# Shaping a minibinder to the sheet of an ADP-ribose diphosphatase

The surface we examined was a stretch of β-sheet on an actinomycete ADP-ribose diphosphatase, represented by what may be a single domain. It was rich in valine, leucine and alanine, with arginines among them, and an 83-residue minibinder covered it with two helices and their connecting loop. Every structure here was computed, and every verdict on binding came from a predicted rating of the interface, never from a measurement.

The target sequence: MPNVTEESNLKWTLKSERPEPAGYLTVRCRTYVQPDGRESDWDILVGPRMVAVVALTEDGQGILVRQYRPGPGTVLAELPGGLVADGEEVAAGAARELLEETGYEAGSLQIVATTYLASFATHVRYAALARE

The starting binder: GITTSVSKNEDGTEVLSLTIEFEDDDGEPVEINAESEGSGIESKIALYVLAIMEIFEFFSASEAAEEVFQEVVEVIRELLDQQ

The predicted pose of the binder on its target:
């Protein structure tokens, strides 16, 4: 078990909850027409490109970060990563997030795969592999 | 455990299959499955990286997931040494 005191220092306290969103998430309703002509409305979460980085240390270990995530309401161990800014190259964003979160400066970094955040979200998630 | 296999579609296209099995922190069995076309070293590495992402989508608060992560990283390192 990691140091419990350090994990406790990462936890956030839920103060209150209300139905009105703060507006940080962008949701759009899209009307689709299926091949058989049926129409349906879908709430779509619209968001930027994302990166996650598998970084290998000199001794062959992978790097994880621990962060409190307000959605699940707990501290998660996750790959380093984050959002890619508009106009930023994906590999550059991956290297930036890796360095900012871990101090790890990659000798090489390449984008090796893509996936999606969720079926109702536009976010594309890029997976990077970084080495010293 | 980690299991990989290569099969062929009817058109001769190779398909790489990856299965990762472990127990979560509650002792419940977990199975991660992934497939891709192509069986070269680059395709294998990409598939393992995607599997890692899937592990942390579902199990990121898990000590078992951290252990499996390092096992998969070791496989990636071994594949990189083959290049």

In the starting model, the binder's first helix ran from target Val112 toward target Arg125, and its loop met the backbone of target Ala77. The second helix crossed target Leu64 and Gly62 on its way to target Leu129 and Arg131.

A script chose the substitutions, always in the binder. Each mutant was built from and compared with the working design, the best one up to that point.

## The loop and the two helices

The first mutant combined Phe56Met, Ser60Gly, Gln70Arg and Val72Ile, and predicted binding stayed about level. Methionine took over the first helix's contacts with target Leu64 and Ala77. Glycine kept the loop's hydrogen bond to target Ala77, which required only backbone atoms. In the second helix, arginine gave up the hydrogen bond to target Gly62, while position 72 remained off the interface. We kept the starting binder.

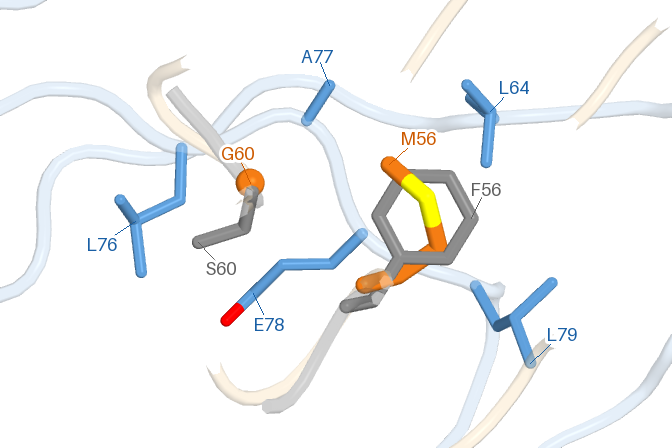
Phe56Met and Ser60Gly near target Leu64, Leu76 and Ala77, with old side chains gray, new ones orange and target residues blue. The close-ups each come from a single predicted structure, whose polar contacts are dashed; the description keeps to bonds found in a majority of the models.

Ser60Phe, Ala61Phe, Val73Ala and Leu80Tyr brought a large predicted loss. Both new loop phenylalanines touched target Leu76, but the backbone hydrogen bond to target Ala77 disappeared. In the second helix, alanine was too short to replace valine against target Leu56, Gln61 and Gly62, while tyrosine preserved leucine's contacts. Either the loop or the underfilled site could have been responsible.

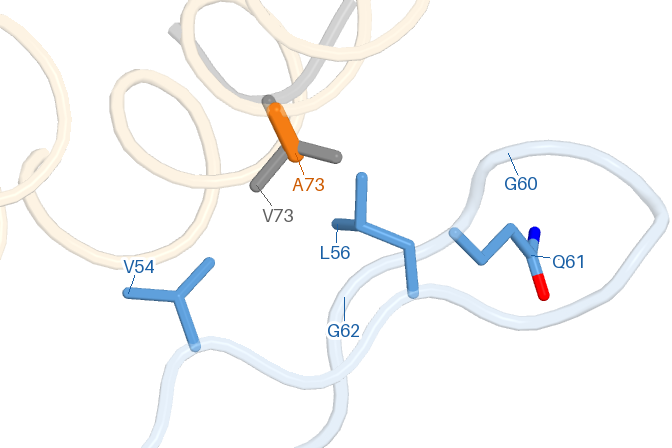
Val73Ala beside target Leu56, Gln61 and Gly62.

With Leu50Ser, Ile52Met, Glu57Gln and Phe69Ile, the binder became a far poorer predicted binder. Along the first helix, serine only grazed target Ala113, methionine lost target Leu79, and glutamine traded the salt bridge with target Arg125 for hydrogen bonds. Binder Phe69, in the second helix, had spanned target Gly62, Ile63, Leu64 and Leu79, where isoleucine found no lasting contact. Lost nonpolar coverage was a plausible cause.

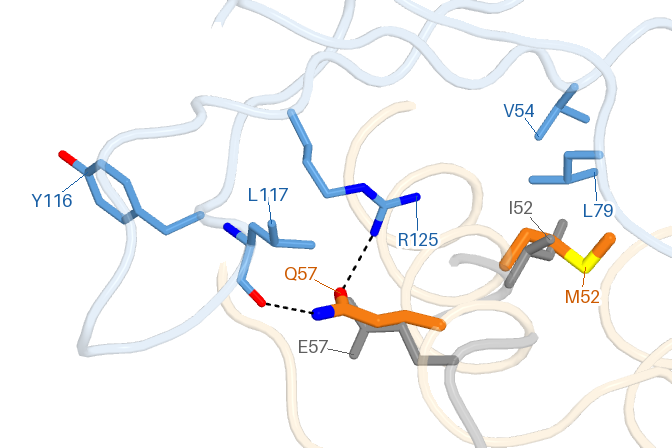
Glu57Gln and Ile52Met with target Val54, Leu79, Leu117 and Arg125.

## The second helix and target Gly62

The pair Glu66Asp and Gln70Lys was computed to be unfavorable. Aspartate, shorter than glutamate, lost the salt bridge to target Arg66 and hardly reached target Leu64 and Ala77. Lysine abandoned the hydrogen bond to target Gly62. This stretch of the second helix thus lost polar and nonpolar contacts together, leaving the cause unresolved.

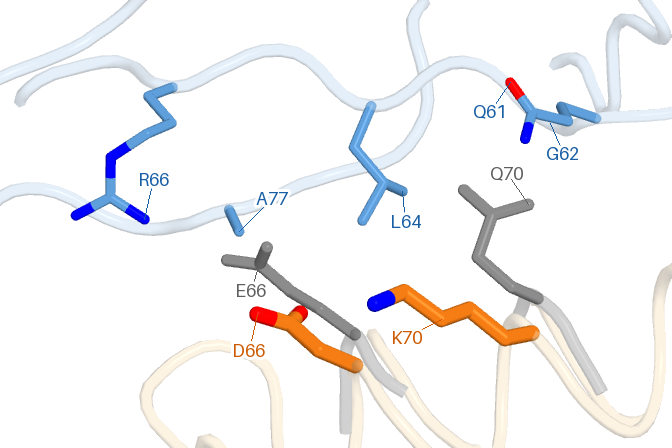
Glu66Asp and Gln70Lys near target Gly62, Leu64 and Arg66.

Ile45Phe with Val73His made the design much less likely to bind, by the model, even though both residues added contacts. Phenylalanine extended from the first helix to target Leu129. Histidine occupied valine's site and formed a hydrogen bond to the backbone of target Ala55. A polar ring may have fitted poorly so close to the sheet, but the contacts alone did not explain the loss.

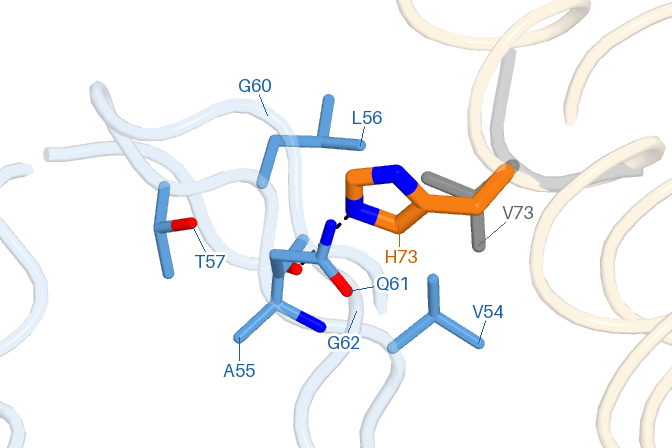
Val73His among target Ala55, Leu56, Gly60 and Gly62.

Met53Leu, Glu57Gln, Glu66Val and Gln70Glu made no clear difference to the prediction. In the first helix, leucine kept target Arg125 and Ala127 and added target Ala52 and Leu79, while glutamine hydrogen-bonded to target Arg125 and Leu117. Valine stayed against target Leu64. The original salt bridges and the hydrogen bond to target Gly62 had all gone, so none seemed indispensable in this combination. The working design stood.

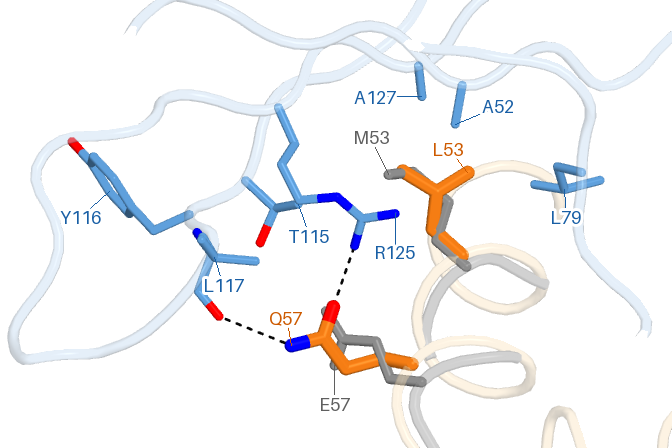
Met53Leu and Glu57Gln with target Ala52, Leu79, Leu117, Arg125 and Ala127.

Next came Ile52Val, Phe56Trp, Glu66Gln and Val73Ser, and a steep predicted loss. Valine retained isoleucine's partners, but tryptophan left target Leu64 and Ala77 for Leu79, and glutamine held only target Leu64. Serine, small and polar, merely brushed the site around target Leu56. Each replacement of binder Val73 had now accompanied a large loss, suggesting a preference for a compact, branched hydrophobe there.

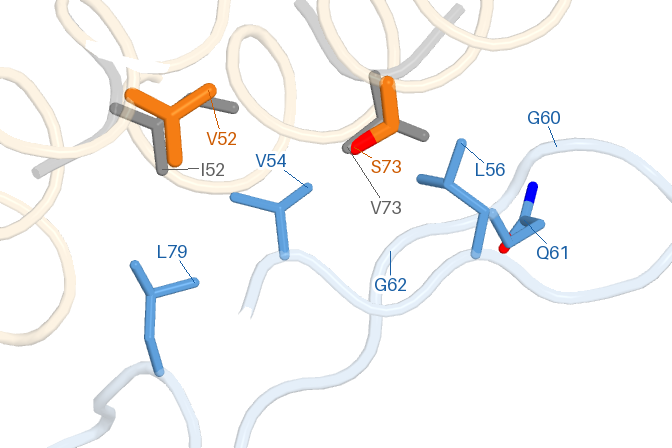
Val73Ser and Ile52Val near target Val54, Leu56, Gly62 and Leu79.

## The patch around target Leu64 and Leu79

Leu50Val and Phe69Met gave a poorer predicted binder. The shorter valine scarcely reached target Ala113 from the first helix. Methionine kept target Gly62 and Leu64 but lost Ile63 and Leu79. A flexible chain apparently covered this patch less fully than a flat ring, although either substitution could have contributed.

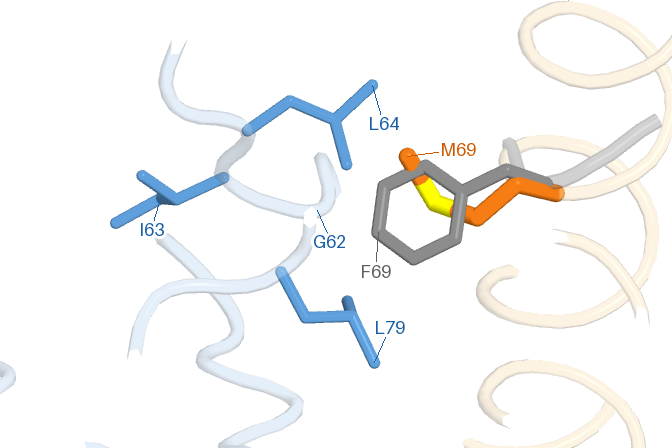
Phe69Met over target Gly62, Ile63, Leu64 and Leu79.

The model also rated Glu57Asn with Phe69His as unfavorable. Asparagine, short and uncharged, lost the salt bridge and made only glancing contact with target Arg125. Histidine, like methionine, missed target Ile63 and Leu79. Its ring was perhaps too small and polar for this greasy surface.

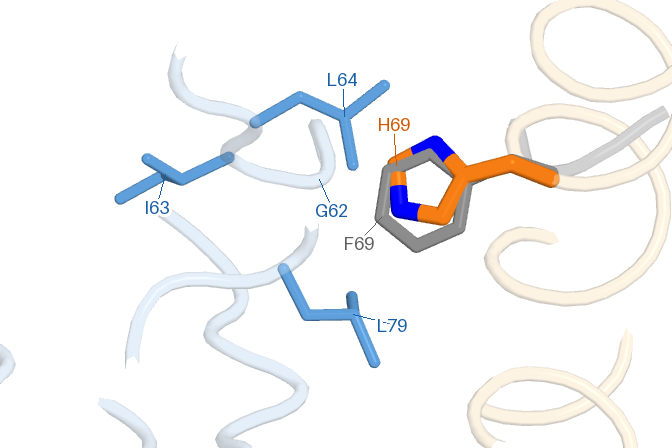
Phe69His facing target Gly62, Ile63, Leu64 and Leu79.

## The first helix and its neighbors

Leu18Ile and Glu57Asp produced a predicted gain, and this mutant became the working design. Binder position 18 lay in the second strand, with no persistent target contact before or after. Aspartate kept the salt bridge to target Arg125. A shorter acid has less freedom to lose on pairing, which may have helped, but the contacts were unchanged and neither substitution was tested alone.

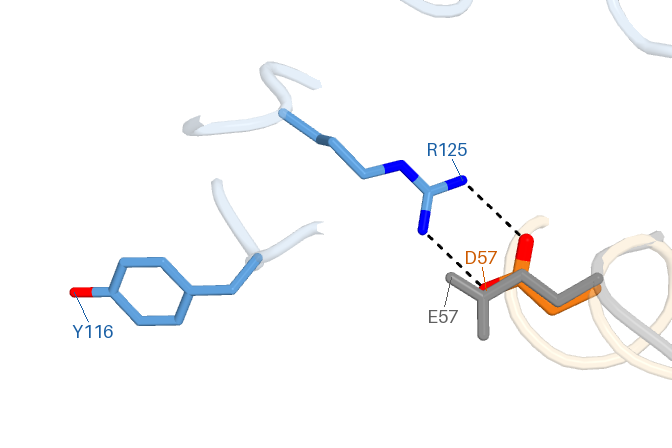
Glu57Asp beside target Tyr116 and Arg125.

Val49Ile and Leu50Met left the design about as likely to bind, by the model. Isoleucine kept target Val54 and Val112 and extended to Leu129. Methionine lay against target Ala113 and Thr115, as leucine did in the working design. This part of the first helix seemed to tolerate similar hydrophobes, and neither substitution was adopted.

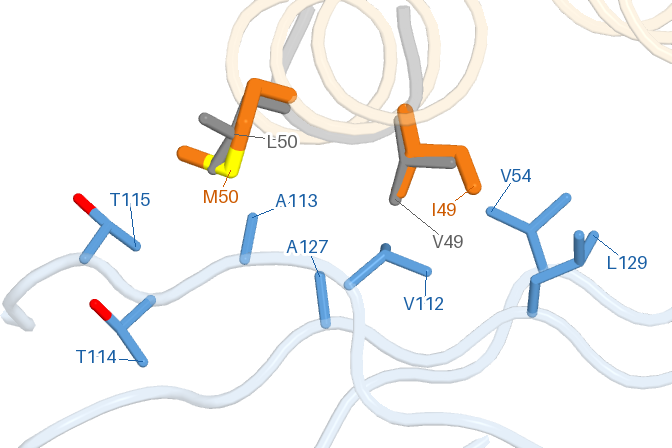
Val49Ile and Leu50Met with target Val54, Val112, Ala113, Thr115 and Leu129.

Ala46Ile with Phe69Leu was computed to be strongly unfavorable. Despite its size, isoleucine made less contact with target Val112 than alanine had, and other first-helix contacts vanished, as though extra bulk had displaced the helix. Leucine fell short of target Ile63 and Leu79, repeating the pattern of methionine and histidine.

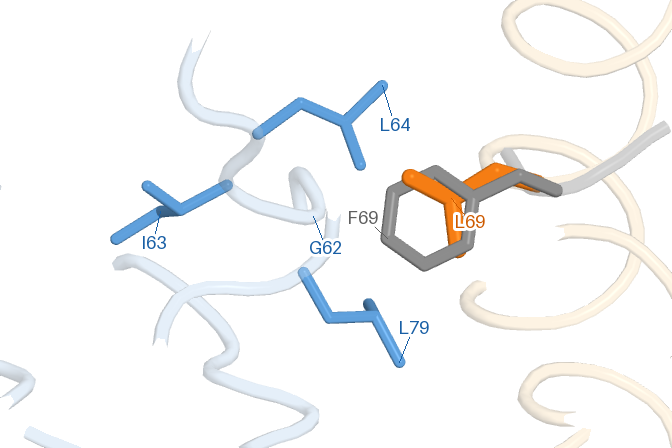
Phe69Leu against target Gly62, Ile63, Leu64 and Leu79.

For Ile52Leu and Phe69Tyr, the prediction was essentially unchanged. Leucine kept target Val54 but lost Leu79. Tyrosine preserved all of phenylalanine's contacts and added a hydrogen bond to the backbone of target Ile63. This supported the idea that the patch suited a six-membered aromatic ring, though the working design kept its phenylalanine.

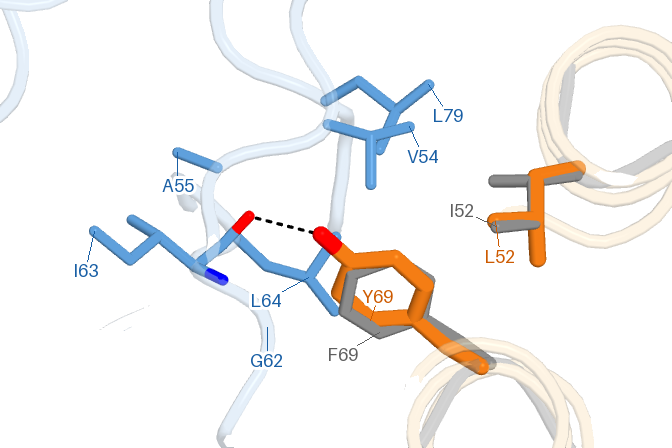
Phe69Tyr and Ile52Leu near target Val54, Ile63, Leu64 and Leu79.

## The loop and its flanks

Phe56Met, Phe58Lys, Ser60Gly and Glu66Val yielded a better predicted binder, and all were carried forward. Methionine again met target Leu64 and Ala77, and glycine kept the backbone hydrogen bond. Valine offered a nonpolar neighbor to target Leu64, while binder Glu63 took over the salt bridge with target Arg66. Position 58, in the first helix, had no steady target contact as either residue. The other substitutions had appeared in neutral mutants, so the gain could have come from lysine or from the combination.

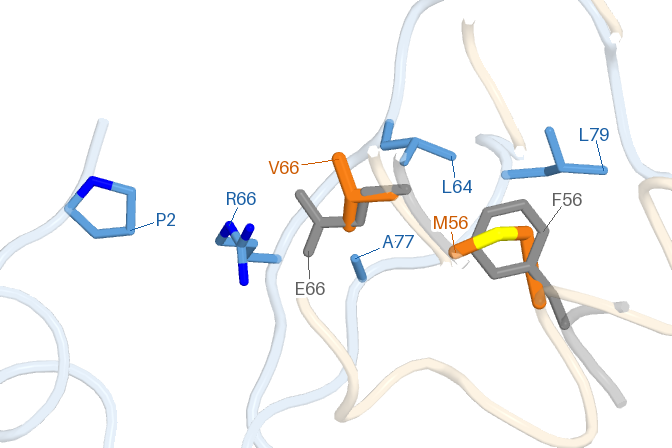
Glu66Val and Phe56Met around target Leu64, Arg66 and Ala77.

A large predicted loss followed Ala46Ser, Val49Phe, Gly60Tyr and Glu74Asp. Serine hydrogen-bonded to the backbone of target Val112, phenylalanine spread onto target Ala127, Ala128 and Leu129, and tyrosine touched target Leu76 while keeping the loop's hydrogen bond. Position 74 stayed marginal. However, binder Val73 and Arg77 both lost target Leu56, suggesting that bulk added elsewhere had shifted the second helix.

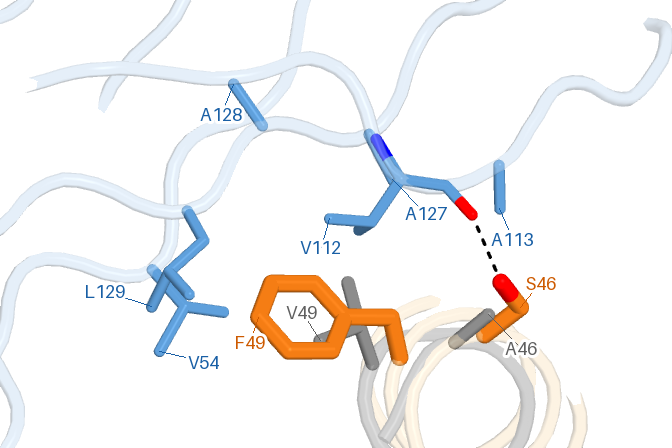
Val49Phe and Ala46Ser with target Val54, Val112, Ala127 and Leu129.

Ile18Leu, Asn33Asp, Asp57Glu and Gly60Ser made binding less likely in the model. The strand positions 18 and 33 stayed clear of the target. Glutamate still paired with target Arg125, and serine regained target Leu76, while binder Leu50 lost target Thr115. These small differences explained little, but the result agreed with the earlier gains, which this mutant partly undid.

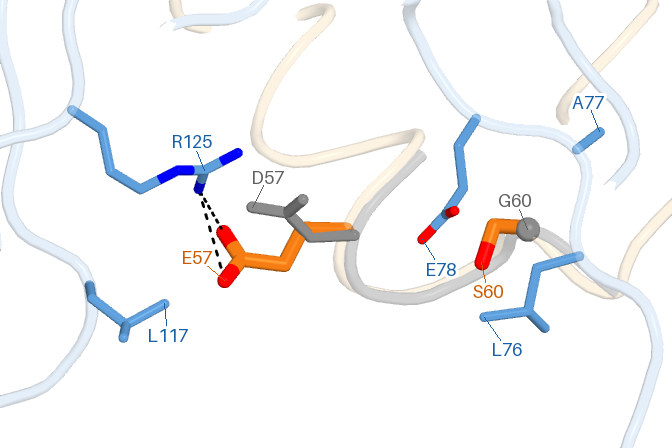
Gly60Ser and Asp57Glu near target Leu76, Ala77 and Arg125.

## Target Arg125, Leu129 and Arg131

Met53Thr, Met56Ile, Gly60Trp and Leu80Asn gave a much poorer predicted binder. Threonine touched target Leu79 but no longer reached Arg125 or Ala127, and isoleucine exchanged target Ala77 for Glu78. Tryptophan found target Pro72, Thr74 and Leu76, while the loop's backbone hydrogen bond was lost. Asparagine replaced the second helix's nonpolar contacts at target Leu129 and Arg131 with a hydrogen bond to that arginine. Too much changed to single out a cause.

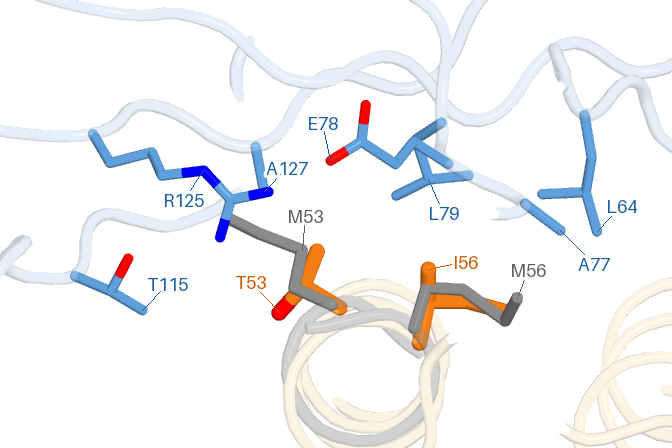
Met53Thr and Met56Ile with target Leu64, Ala77, Leu79, Arg125 and Ala127.

Asp57Leu and Leu80Gln amounted to a predicted loss. Leucine could offer target Arg125 neither charge nor a hydrogen bond, and scarcely met it. Glutamine stayed against target Arg131 but left Leu129. Making a charged site greasy and a greasy site polar could each have carried a cost.

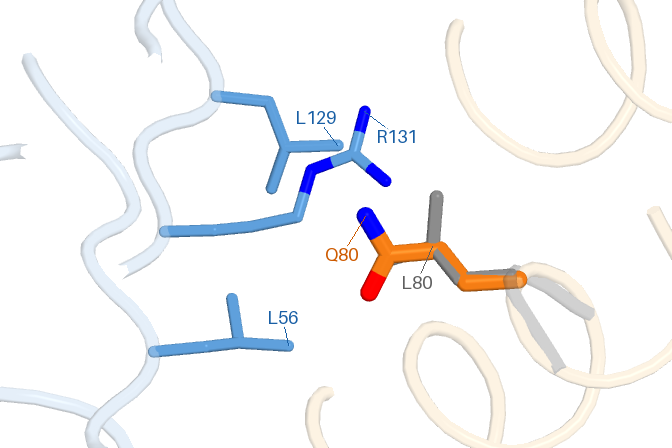
Leu80Gln beside target Leu56, Leu129 and Arg131.

Met53Trp with Leu80Gln was computed to be unfavorable. Tryptophan kept methionine's partners and added target Val51, Ala52, Leu79 and Tyr126, and this time glutamine retained both target Leu129 and Arg131. The contacts offered no clear explanation, though a polar residue may have been poorly suited to position 80 even when it touched the same neighbors.

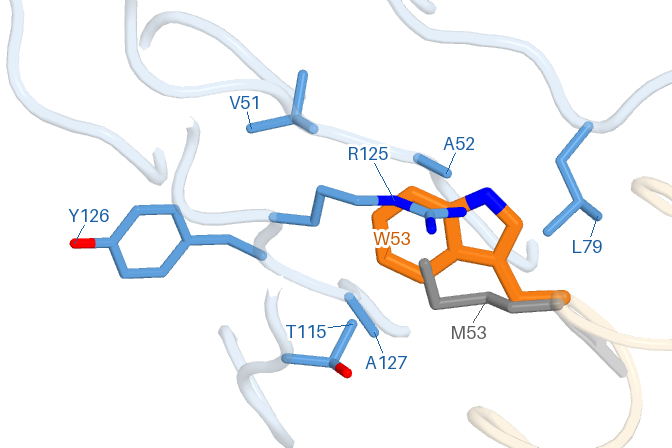
Met53Trp among target Val51, Ala52, Leu79, Arg125, Tyr126 and Ala127.

## The interface as a whole

The best design carried Leu18Ile, Phe56Met, Glu57Asp, Phe58Lys, Ser60Gly and Glu66Val. It was a better predicted binder than the start, and its interface was modelled with confidence.

Its sequence: GITTSVSKNEDGTEVLSITIEFEDDDGEPVEINAESEGSGIESKIALYVLAIMEIMDKFGASEAAVEVFQEVVEVIRELLDQQ

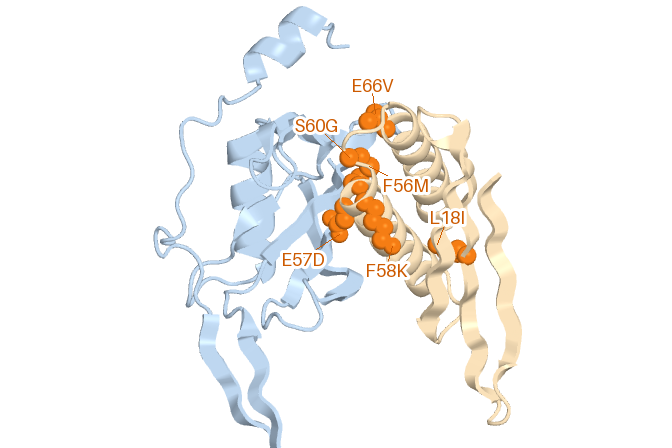
The final complex, with the target pale blue, the binder pale orange and side chains that differ from the start as orange spheres.

Because substitutions always came in groups, the preferences at individual positions remained inferences. On the binder's second helix, the predictions favored phenylalanine or tyrosine at 69 over target Leu64 and Leu79, valine at 73 by target Leu56 and Gly62, and leucine at 80 against target Leu129 and Arg131. Valine suited position 66, with binder Glu63 pairing with target Arg66, while the hydrogen bond from binder Gln70 seemed dispensable.

On the first helix, they favored alanine at 46 beside target Val112 and medium-sized hydrophobes at 49, 50, 52, 53 and 56 across the sheet. Aspartate was preferred at 57, facing target Arg125. In the loop, glycine at 60 sufficed for the backbone hydrogen bond to target Ala77.

What the predictions advised avoiding was an aromatic at binder position 60, added bulk at 46, an aliphatic residue or histidine at 69, and polar residues at 73 or 80. Larger side chains often touched more of the target in mutants that fared worse, and the model favored a close fit of both helices to the sheet.